Side-chain edits to a minibinder against CGI121

The target is CGI121 from the yeast Komagataella, a subunit of the EKC/KEOPS complex, which takes part in tRNA modification. The binder is a 67-residue helical miniprotein. All structures and binding effects described here are computed, and none has been measured.

Target sequence: MTTLVLPQFPETKILIAQYQNVKNARTIREELIKGNLQFNYAFINAETVASETHLNSAIYRTLINHKNKTMKAKTLHSELIFNLSPFKNIMDAFKKFGIADECSNIIVVRISGDGETEPEIGNLDSVVEGERTEEPIGLHCSTALVKKIFKLNGLRDDLDLSTLISGSIQLR

Starting binder sequence: DFLEFMEQIAYRFVRIVKQLVDNAKDDEEFDGVKKLIKKYRKPKNPEIRRELKRLLKELDERRREFQ

The site is largely helical. One side is formed by the target's T53, N56, S57 and Y60, and the middle by a helix bearing T163, L164, S166, G167, S168, Q170 and L171. On the other side, the stretch from F150 to D160 mixes leucines with the charged K151, R156 and D160. In the starting model, the binder's first helix lies across the site, its second helix meets the target around residues 151 to 155 and 168 to 171, and its third helix reaches the target's L171. Each step edits the baseline, meaning the best design so far, and is compared with it.

Step 1. The modeled complex suggests that D31A leaves binding essentially unchanged. Neither aspartate nor alanine at this position in the binder's second helix keeps a steady contact with the target, so the lost charge has no evident partner. Elsewhere, the binder's K35 gains contact with the target's K151, and its I16 loses the target's D160. The starting design remains the baseline.

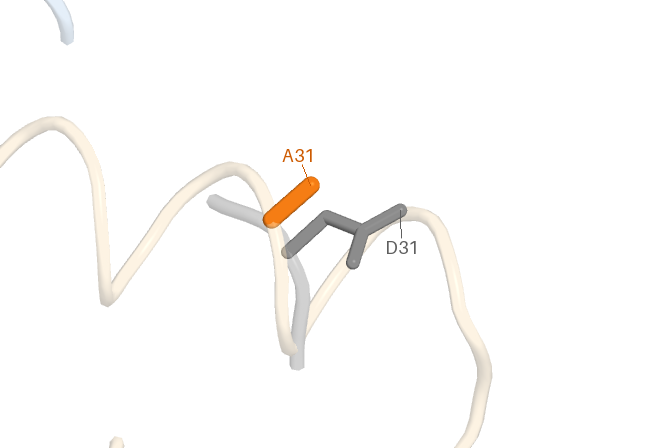
D31A, with no target residue near enough to draw; in the close-ups the old side chain is gray, the new one orange and target residues blue. These views use one predicted model apiece and draw its polar contacts as dashes; the text follows the consensus of the predictions, so the two can differ.

Step 2. With N23E+V33L+L36M, the complex is predicted to be about as stable as before. At the end of the first helix, N23 only grazes the target's R156, whereas E23 forms a salt bridge with it. In the second helix, L33 keeps the valine's contact with the target's L155, and M36 reaches both L152 and L155. These hydrophobic exchanges appear tolerated, and an exposed salt bridge may gain little over the hydration it replaces. The edits are not kept.

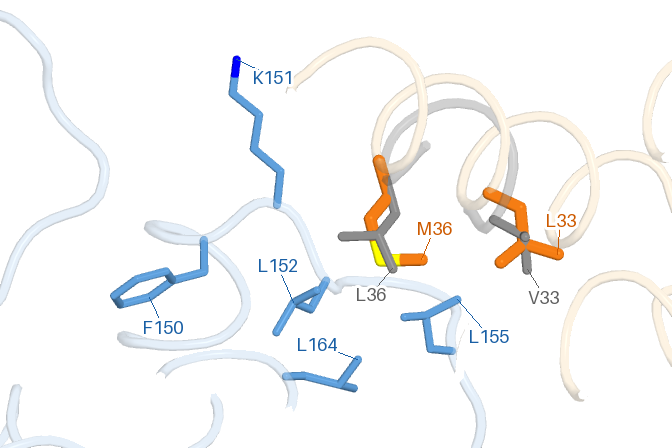
L36M and V33L beside the target's F150, K151, L152, L155 and L164.

Step 3. Predicted binding goes down with R12F. In the baseline, R12 of the first helix hydrogen-bonds to the target's T163, which a phenylalanine side chain cannot do. The variant has no reliable pose, so the lost bond is only a plausible cause, as is the placement of a hydrophobic ring at a polar edge. Arginine stays.

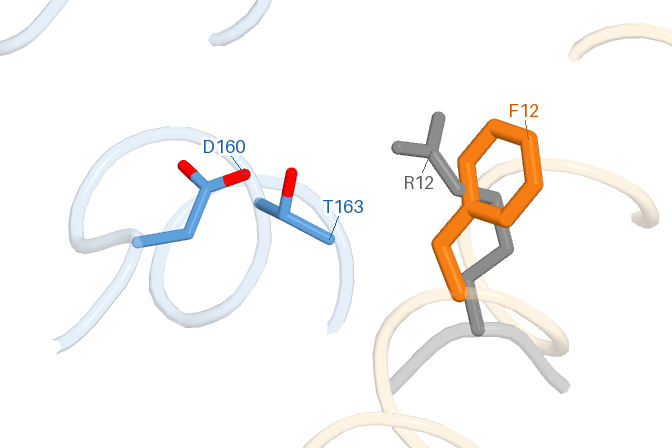
R12F near the target's D160 and T163.

Step 4. After L36W+P43I, the binder is expected to hold the target far more loosely than the baseline does. Beforehand, L36 rests against the target's L152, and P43, in the loop after the second helix, against the target's L171. The variant cannot be placed with confidence. Tryptophan may be too bulky, or the loop may need the rigidity of proline, and this step cannot separate the two. Both edits are discarded.

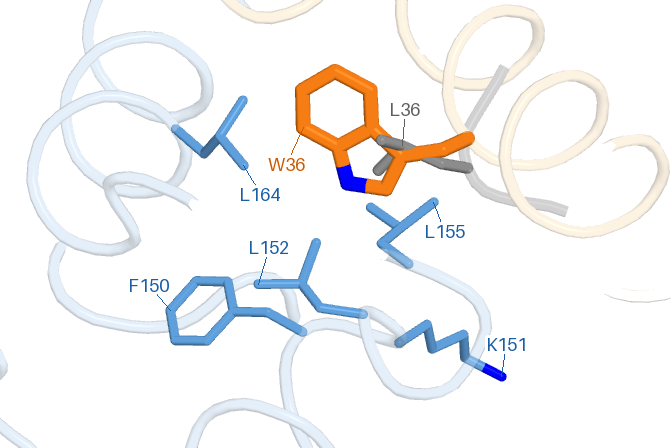
L36W among the target's F150, K151, L152, L155 and L164.

Step 5. Following F5Y+I16V, both in the first helix, the binder is predicted to bind more tightly. Y5 keeps the ring contact with the target's T53 and adds a hydrogen bond to it. V16, although smaller than isoleucine, still meets the target's D160, T163 and L164. The binder's L20 and N23 now lie against the target's R156 and its M6 against N56, while its L36 and I48 slip from L152 and L171. The new hydroxyl and a slight reseating of the helix could each contribute. The pair is carried forward as the new baseline.

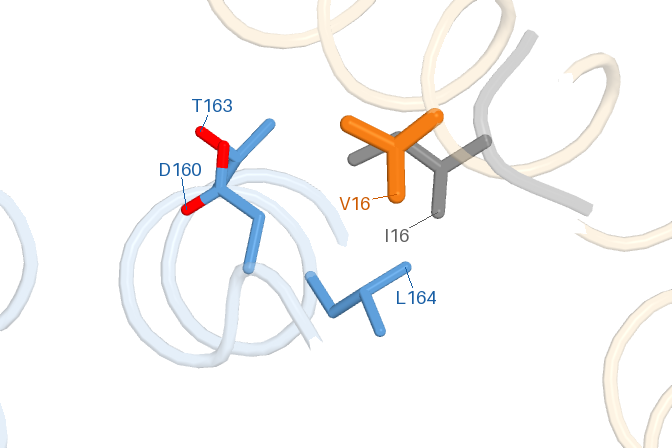
I16V against the target's D160, T163 and L164.

Step 6. The models suggest that F2S+V33F+Y40V makes little difference to binding. Near the binder's N-terminus, S2 gives up the phenylalanine's contacts with the target's L6 and N56. In the second helix, F33 still meets the target's L155, and V40 keeps L171 but not S168. The binder's Y5 loses its hydrogen bond to the target's T53 and gains contact with Y60, while its R12 bonds to the target's T163. Such gains may offset the losses. The baseline is unchanged.

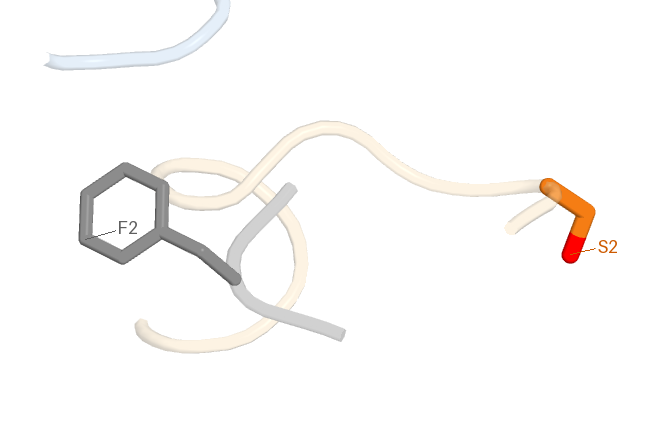
F2S, with the old binder laid onto the new pose and no target residue near enough to draw.

Step 7. Owing to L20N+E29R+K39R, the modeled complex weakens. L20 in the first helix lies against the target's R156 and L159, whereas the polar N20 only brushes L155 and R156. Both new arginines in the second helix engage more closely than the residues they replace: R29 hydrogen-bonds to the target's backbone at G154 and L155, and R39 to that of F150. The lost hydrophobic cover may outweigh these bonds, or R29 may sit poorly beside the target's positive R156. None of the edits is kept.

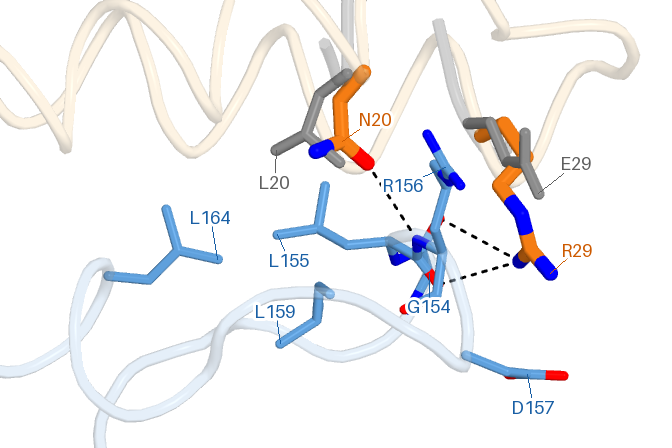
E29R and L20N beside the target's G154, L155, R156, D157, L159 and L164.

Step 8. Expected binding falls sharply with V16D+E28L. In the baseline, V16 contacts the target's D160, T163 and L164, and E28, early in the second helix, touches the target's G154. No dependable pose emerges for the variant. Aspartate at 16 is the likelier cause, since it would put a negative charge between a leucine and another aspartate, but E28L cannot be excluded. The baseline stands.

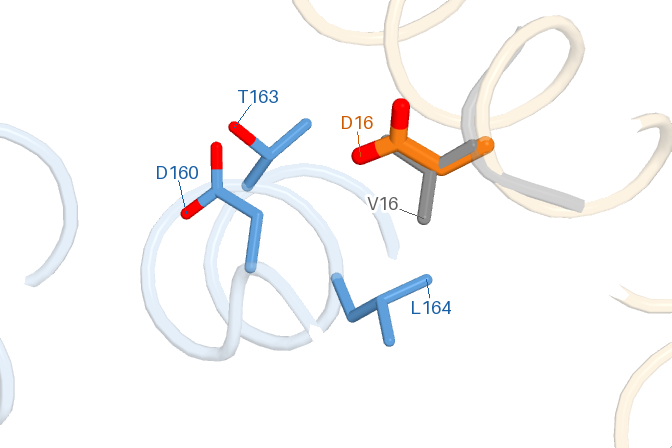
V16D facing the target's D160, T163 and L164.

Step 9. After L36K, the predicted hold on the target is far looser. The leucine only skims the target's L152, L155 and L164, and the lysine likewise skims F150, L152 and L164, so direct contacts hardly explain the size of the effect. These surroundings are hydrophobic, however, and a charge there would probably lose hydration without finding a partner. The binder's M6 and L20 also lose the target's N56 and R156, respectively. Leucine is retained.

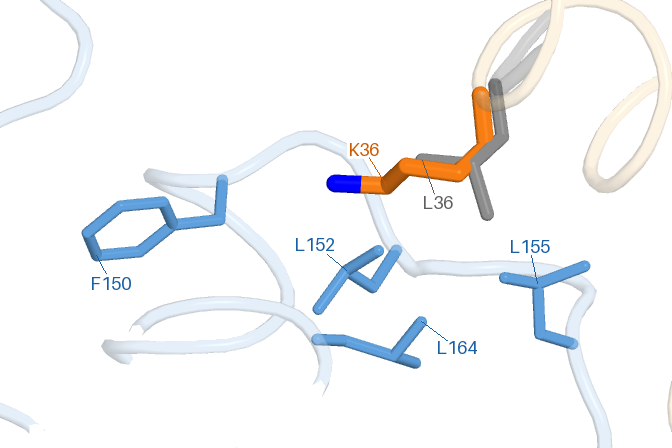
L36K among the target's F150, L152, L155 and L164.

Step 10. Following I9L, the binder is expected to bind the target more tightly. This first-helix position keeps its contacts with the target's T53, S166 and Q170 and drops T163, while the binder's L36 settles against the target's L164. The two side chains have the same size and hydrophobicity, so the gain probably comes from shape: leucine branches farther from the backbone and generally suits a helix better. I9L joins the baseline.

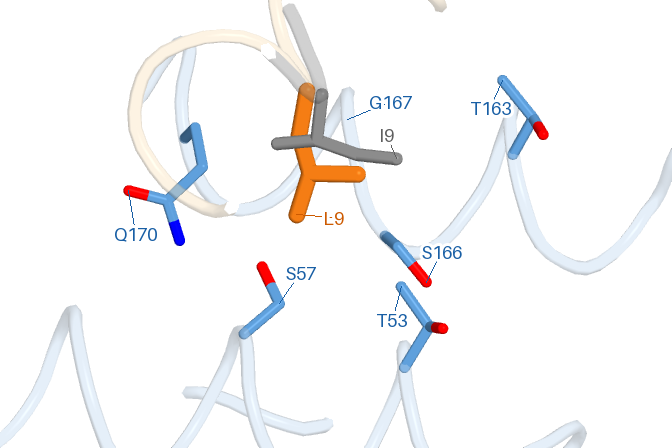
I9L among the target's T53, S57, T163, S166, G167 and Q170.

Step 11. The modeled complex suggests that F13G+V16A+P43A greatly loosens binding. From the middle of the first helix, F13 covers the target's L164, G167, S168 and L171, a surface that glycine leaves almost bare. A16 retains only the target's L164, while A43 still reaches L171. The binder's K42 also comes near the like-charged K88 of the target. Loss of central hydrophobic packing is the simplest reading, although the edits are not separated. They are discarded.

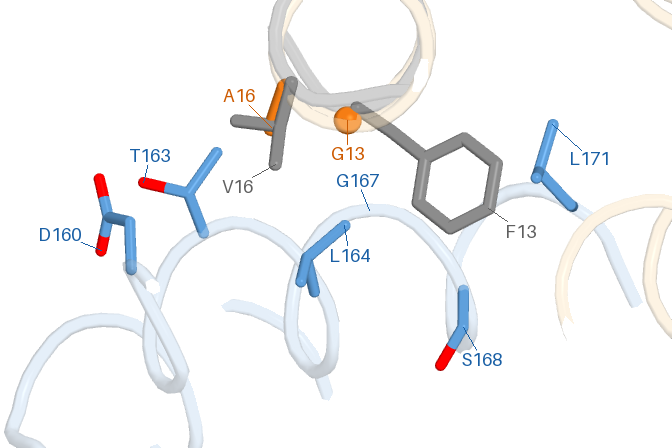
F13G and V16A over the target's D160, T163, L164, G167, S168 and L171.

Step 12. With F13L, the computed complex holds about as well as before. Leucine meets the same target residues as phenylalanine, namely L164, G167, S168 and L171, though the binder's L20 loses the target's R156. Because the target's G167 has no side chain, it leaves a hollow in the helix surface, and a sizable hydrophobic group seems able to fill it without being aromatic. F13 stays in the baseline.

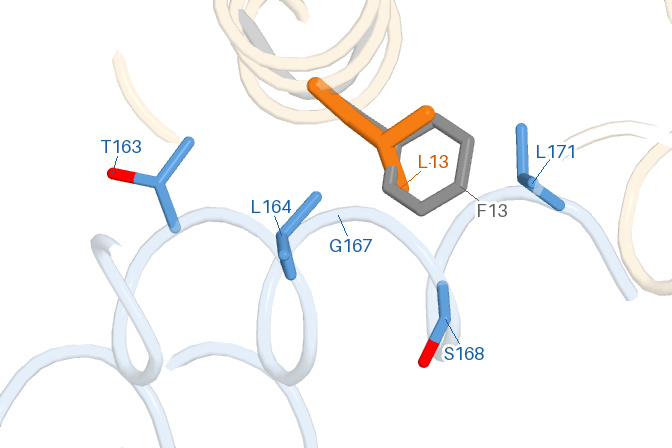
F13L over the target's T163, L164, G167, S168 and L171.

Step 13. Predicted binding drops steeply with E7F+L36F. E7 in the first helix lightly touches the target's Y60, and F7 has no steady partner. F36 meets the target's L152 and L164 just as leucine does, while the binder's L9 shifts from the target's Q170 toward T163 and G167. These contacts do not account for so large a loss. Together with step 4, the result hints that position 36 accommodates rings poorly, but both tests include another edit. Neither edit is kept.

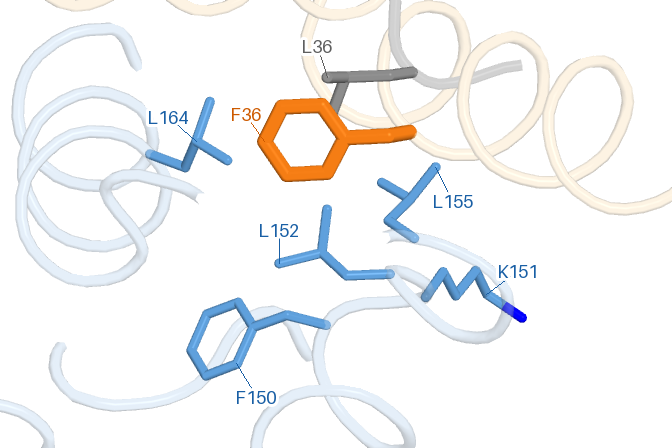
L36F among the target's F150, K151, L152, L155 and L164.

Step 14. After E29R+I48K, the binder is predicted to hold on more loosely than the baseline does. R29 hydrogen-bonds to the target's backbone at L155, and K48 in the third helix lies against the target's L171, both closer than the residues they replace. Yet the binder's V16, L36 and Y40 lose the target's T163, L164 and L171, respectively. As in step 7, new bonding at the edge accompanies poorer hydrophobic packing, and either added charge could be responsible. The baseline is retained.

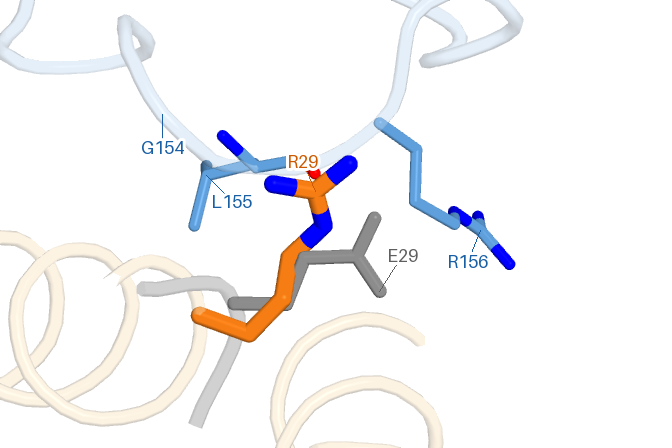
E29R beside the target's G154, L155 and R156.

Step 15. Following N23D+E28K, the binder is expected to bind about as tightly as the baseline. D23 turns the asparagine's contact with the target's R156 into a salt bridge, and K28 touches the target's G154 as glutamate does. As in step 2, pairing with R156 brings no net gain, and position 28 seems to accept either charge. The edits are not carried forward.

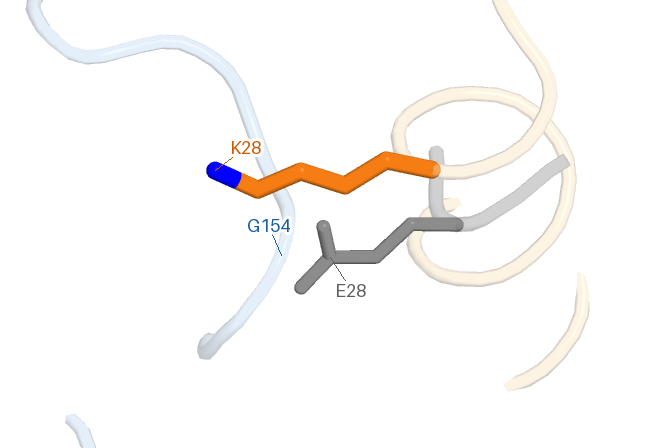
E28K next to the target's G154.

Step 16. The models indicate that F2S+I48N loosens binding considerably. F2 contacts the target's L6, N56 and Y60, whereas S2 meets Q8 and Y60, and the neighboring binder residue L3 loses both of those. N48 gives up the isoleucine's slight contact with the target's L171. Since F2S is tolerated in step 6, albeit in a different background, suspicion falls on I48N. Both polar replacements at 48 occur in weaker predicted binders, so isoleucine may help hold the binder's own helices together. The baseline stands.

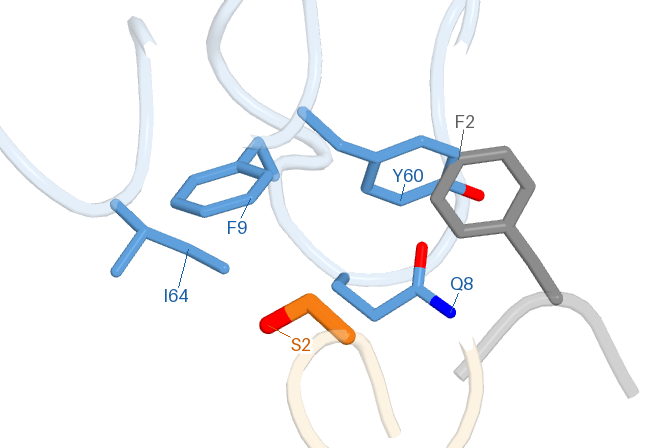
F2S near the target's Q8, F9, Y60 and I64, with the old binder laid onto the new pose.

Step 17. Owing to M6K+L20K, the predicted complex weakens greatly. These residues lie toward opposite ends of the first helix, M6 against the target's N56, S57 and Y60, and L20 against its R156 and L159. The variant yields no trustworthy pose. Either lysine could be costly to bury, and K20 would also face the positive R156. Both edits are dropped.

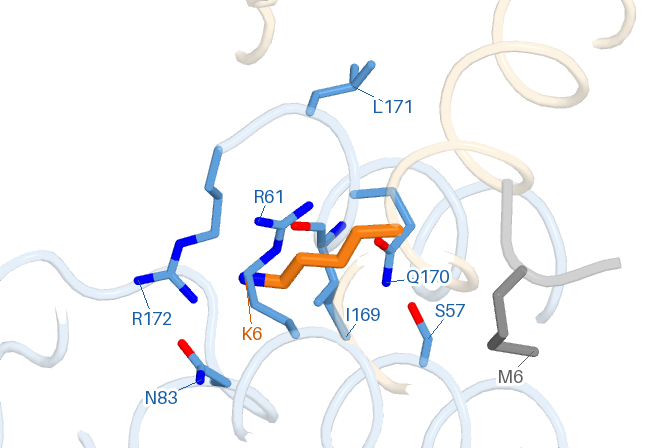
M6K near the target's S57, R61, N83, I169, Q170, L171 and R172, with the variant laid onto the earlier design's pose.

Step 18. Computed binding goes down sharply with F13R+V33M. In the baseline, F13 covers the target's surface around G167, and V33 touches the target's L155. The variant's pose is uncertain. Position 33 accepts leucine and phenylalanine in steps 2 and 6, which points to the arginine: it would bring a charge between the target's L164 and L171, where only hydrophobic side chains have been tolerated. The baseline is unchanged.

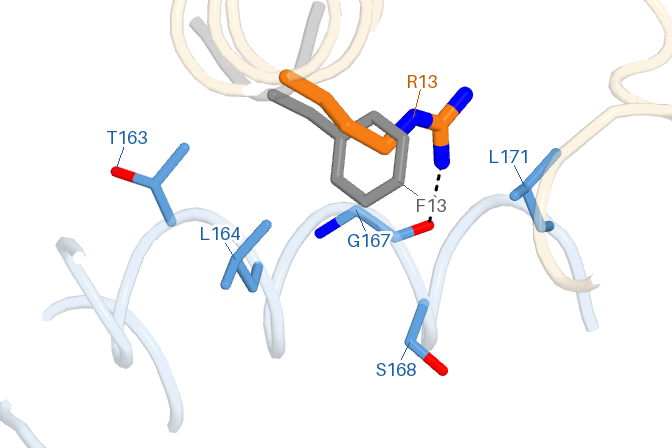
F13R over the target's T163, L164, G167, S168 and L171.

Step 19. After M6G+K25E+K39R, the binder is predicted to hold the target more tightly than the baseline does. G6 gives up the methionine's packing and only grazes the target's Y60 and Q170. The binder's Y5 now lies against the target's N56 and Y60, and its A10 against L171, although F2 and L3 lose contacts. Loop position 25 has no steady partner before or after. Where K39 merely brushes the target's P86, R39 rests on K151 and hydrogen-bonds to the backbone of F150 and K151. These bonds, or room freed for the first helix to reseat, may explain the gain, but no edit is isolated. All three are carried forward.

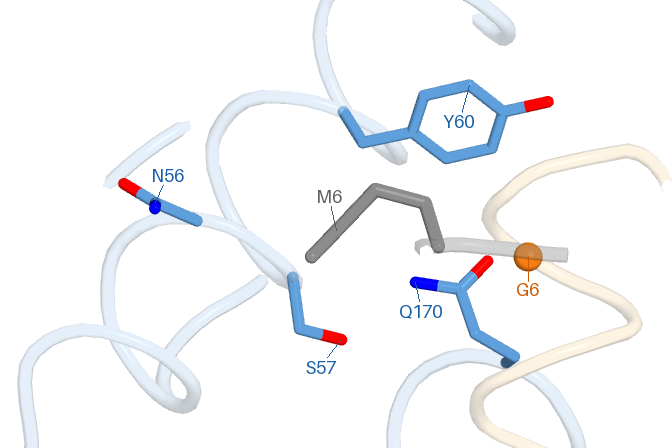
M6G beside the target's N56, S57, Y60 and Q170.

The best design is that of step 19, which differs from the start by F5Y+M6G+I9L+I16V+K25E+K39R. It is predicted to bind far better than the starting design, and its interface is modeled with confidence.

Final binder sequence: DFLEYGEQLAYRFVRVVKQLVDNAEDDEEFDGVKKLIKRYRKPKNPEIRRELKRLLKELDERRREFQ

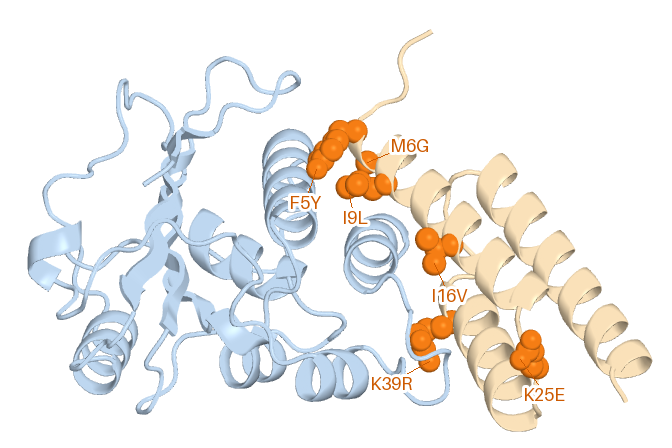
The whole final complex, with the target pale blue, the binder pale orange and the side chains that differ from the start as orange spheres.

The predictions favor a binder whose first helix presents a continuous hydrophobic face. This face has leucine at 9 against the target's S57, S166 and Q170, phenylalanine or leucine at 13 over G167, valine at 16 against T163 and L164, and leucine at 20 against R156 and L159. From the second helix, position 36 suits leucine, or perhaps methionine, near the target's L164, while the binder's A10, Y40 and P43 surround the target's L171.

At the edges, the best prediction has tyrosine at 5 against the target's N56 and Y60, glycine beside it at 6, a hydrogen bond from the binder's E4 to Y60, and arginine at 39 bonding to the target's backbone. Salt bridges from position 23 to the target's R156 bring no evident advantage, and positions 31 and 33 appear permissive. The clearest things to avoid are lysine at 36 and phenylalanine in place of R12, each unfavorable on its own. Combined edits also argue, less directly, against charged or very small residues at 13 and 16, polar residues at 20 and 48, aromatic rings at 36 and arginine at 29.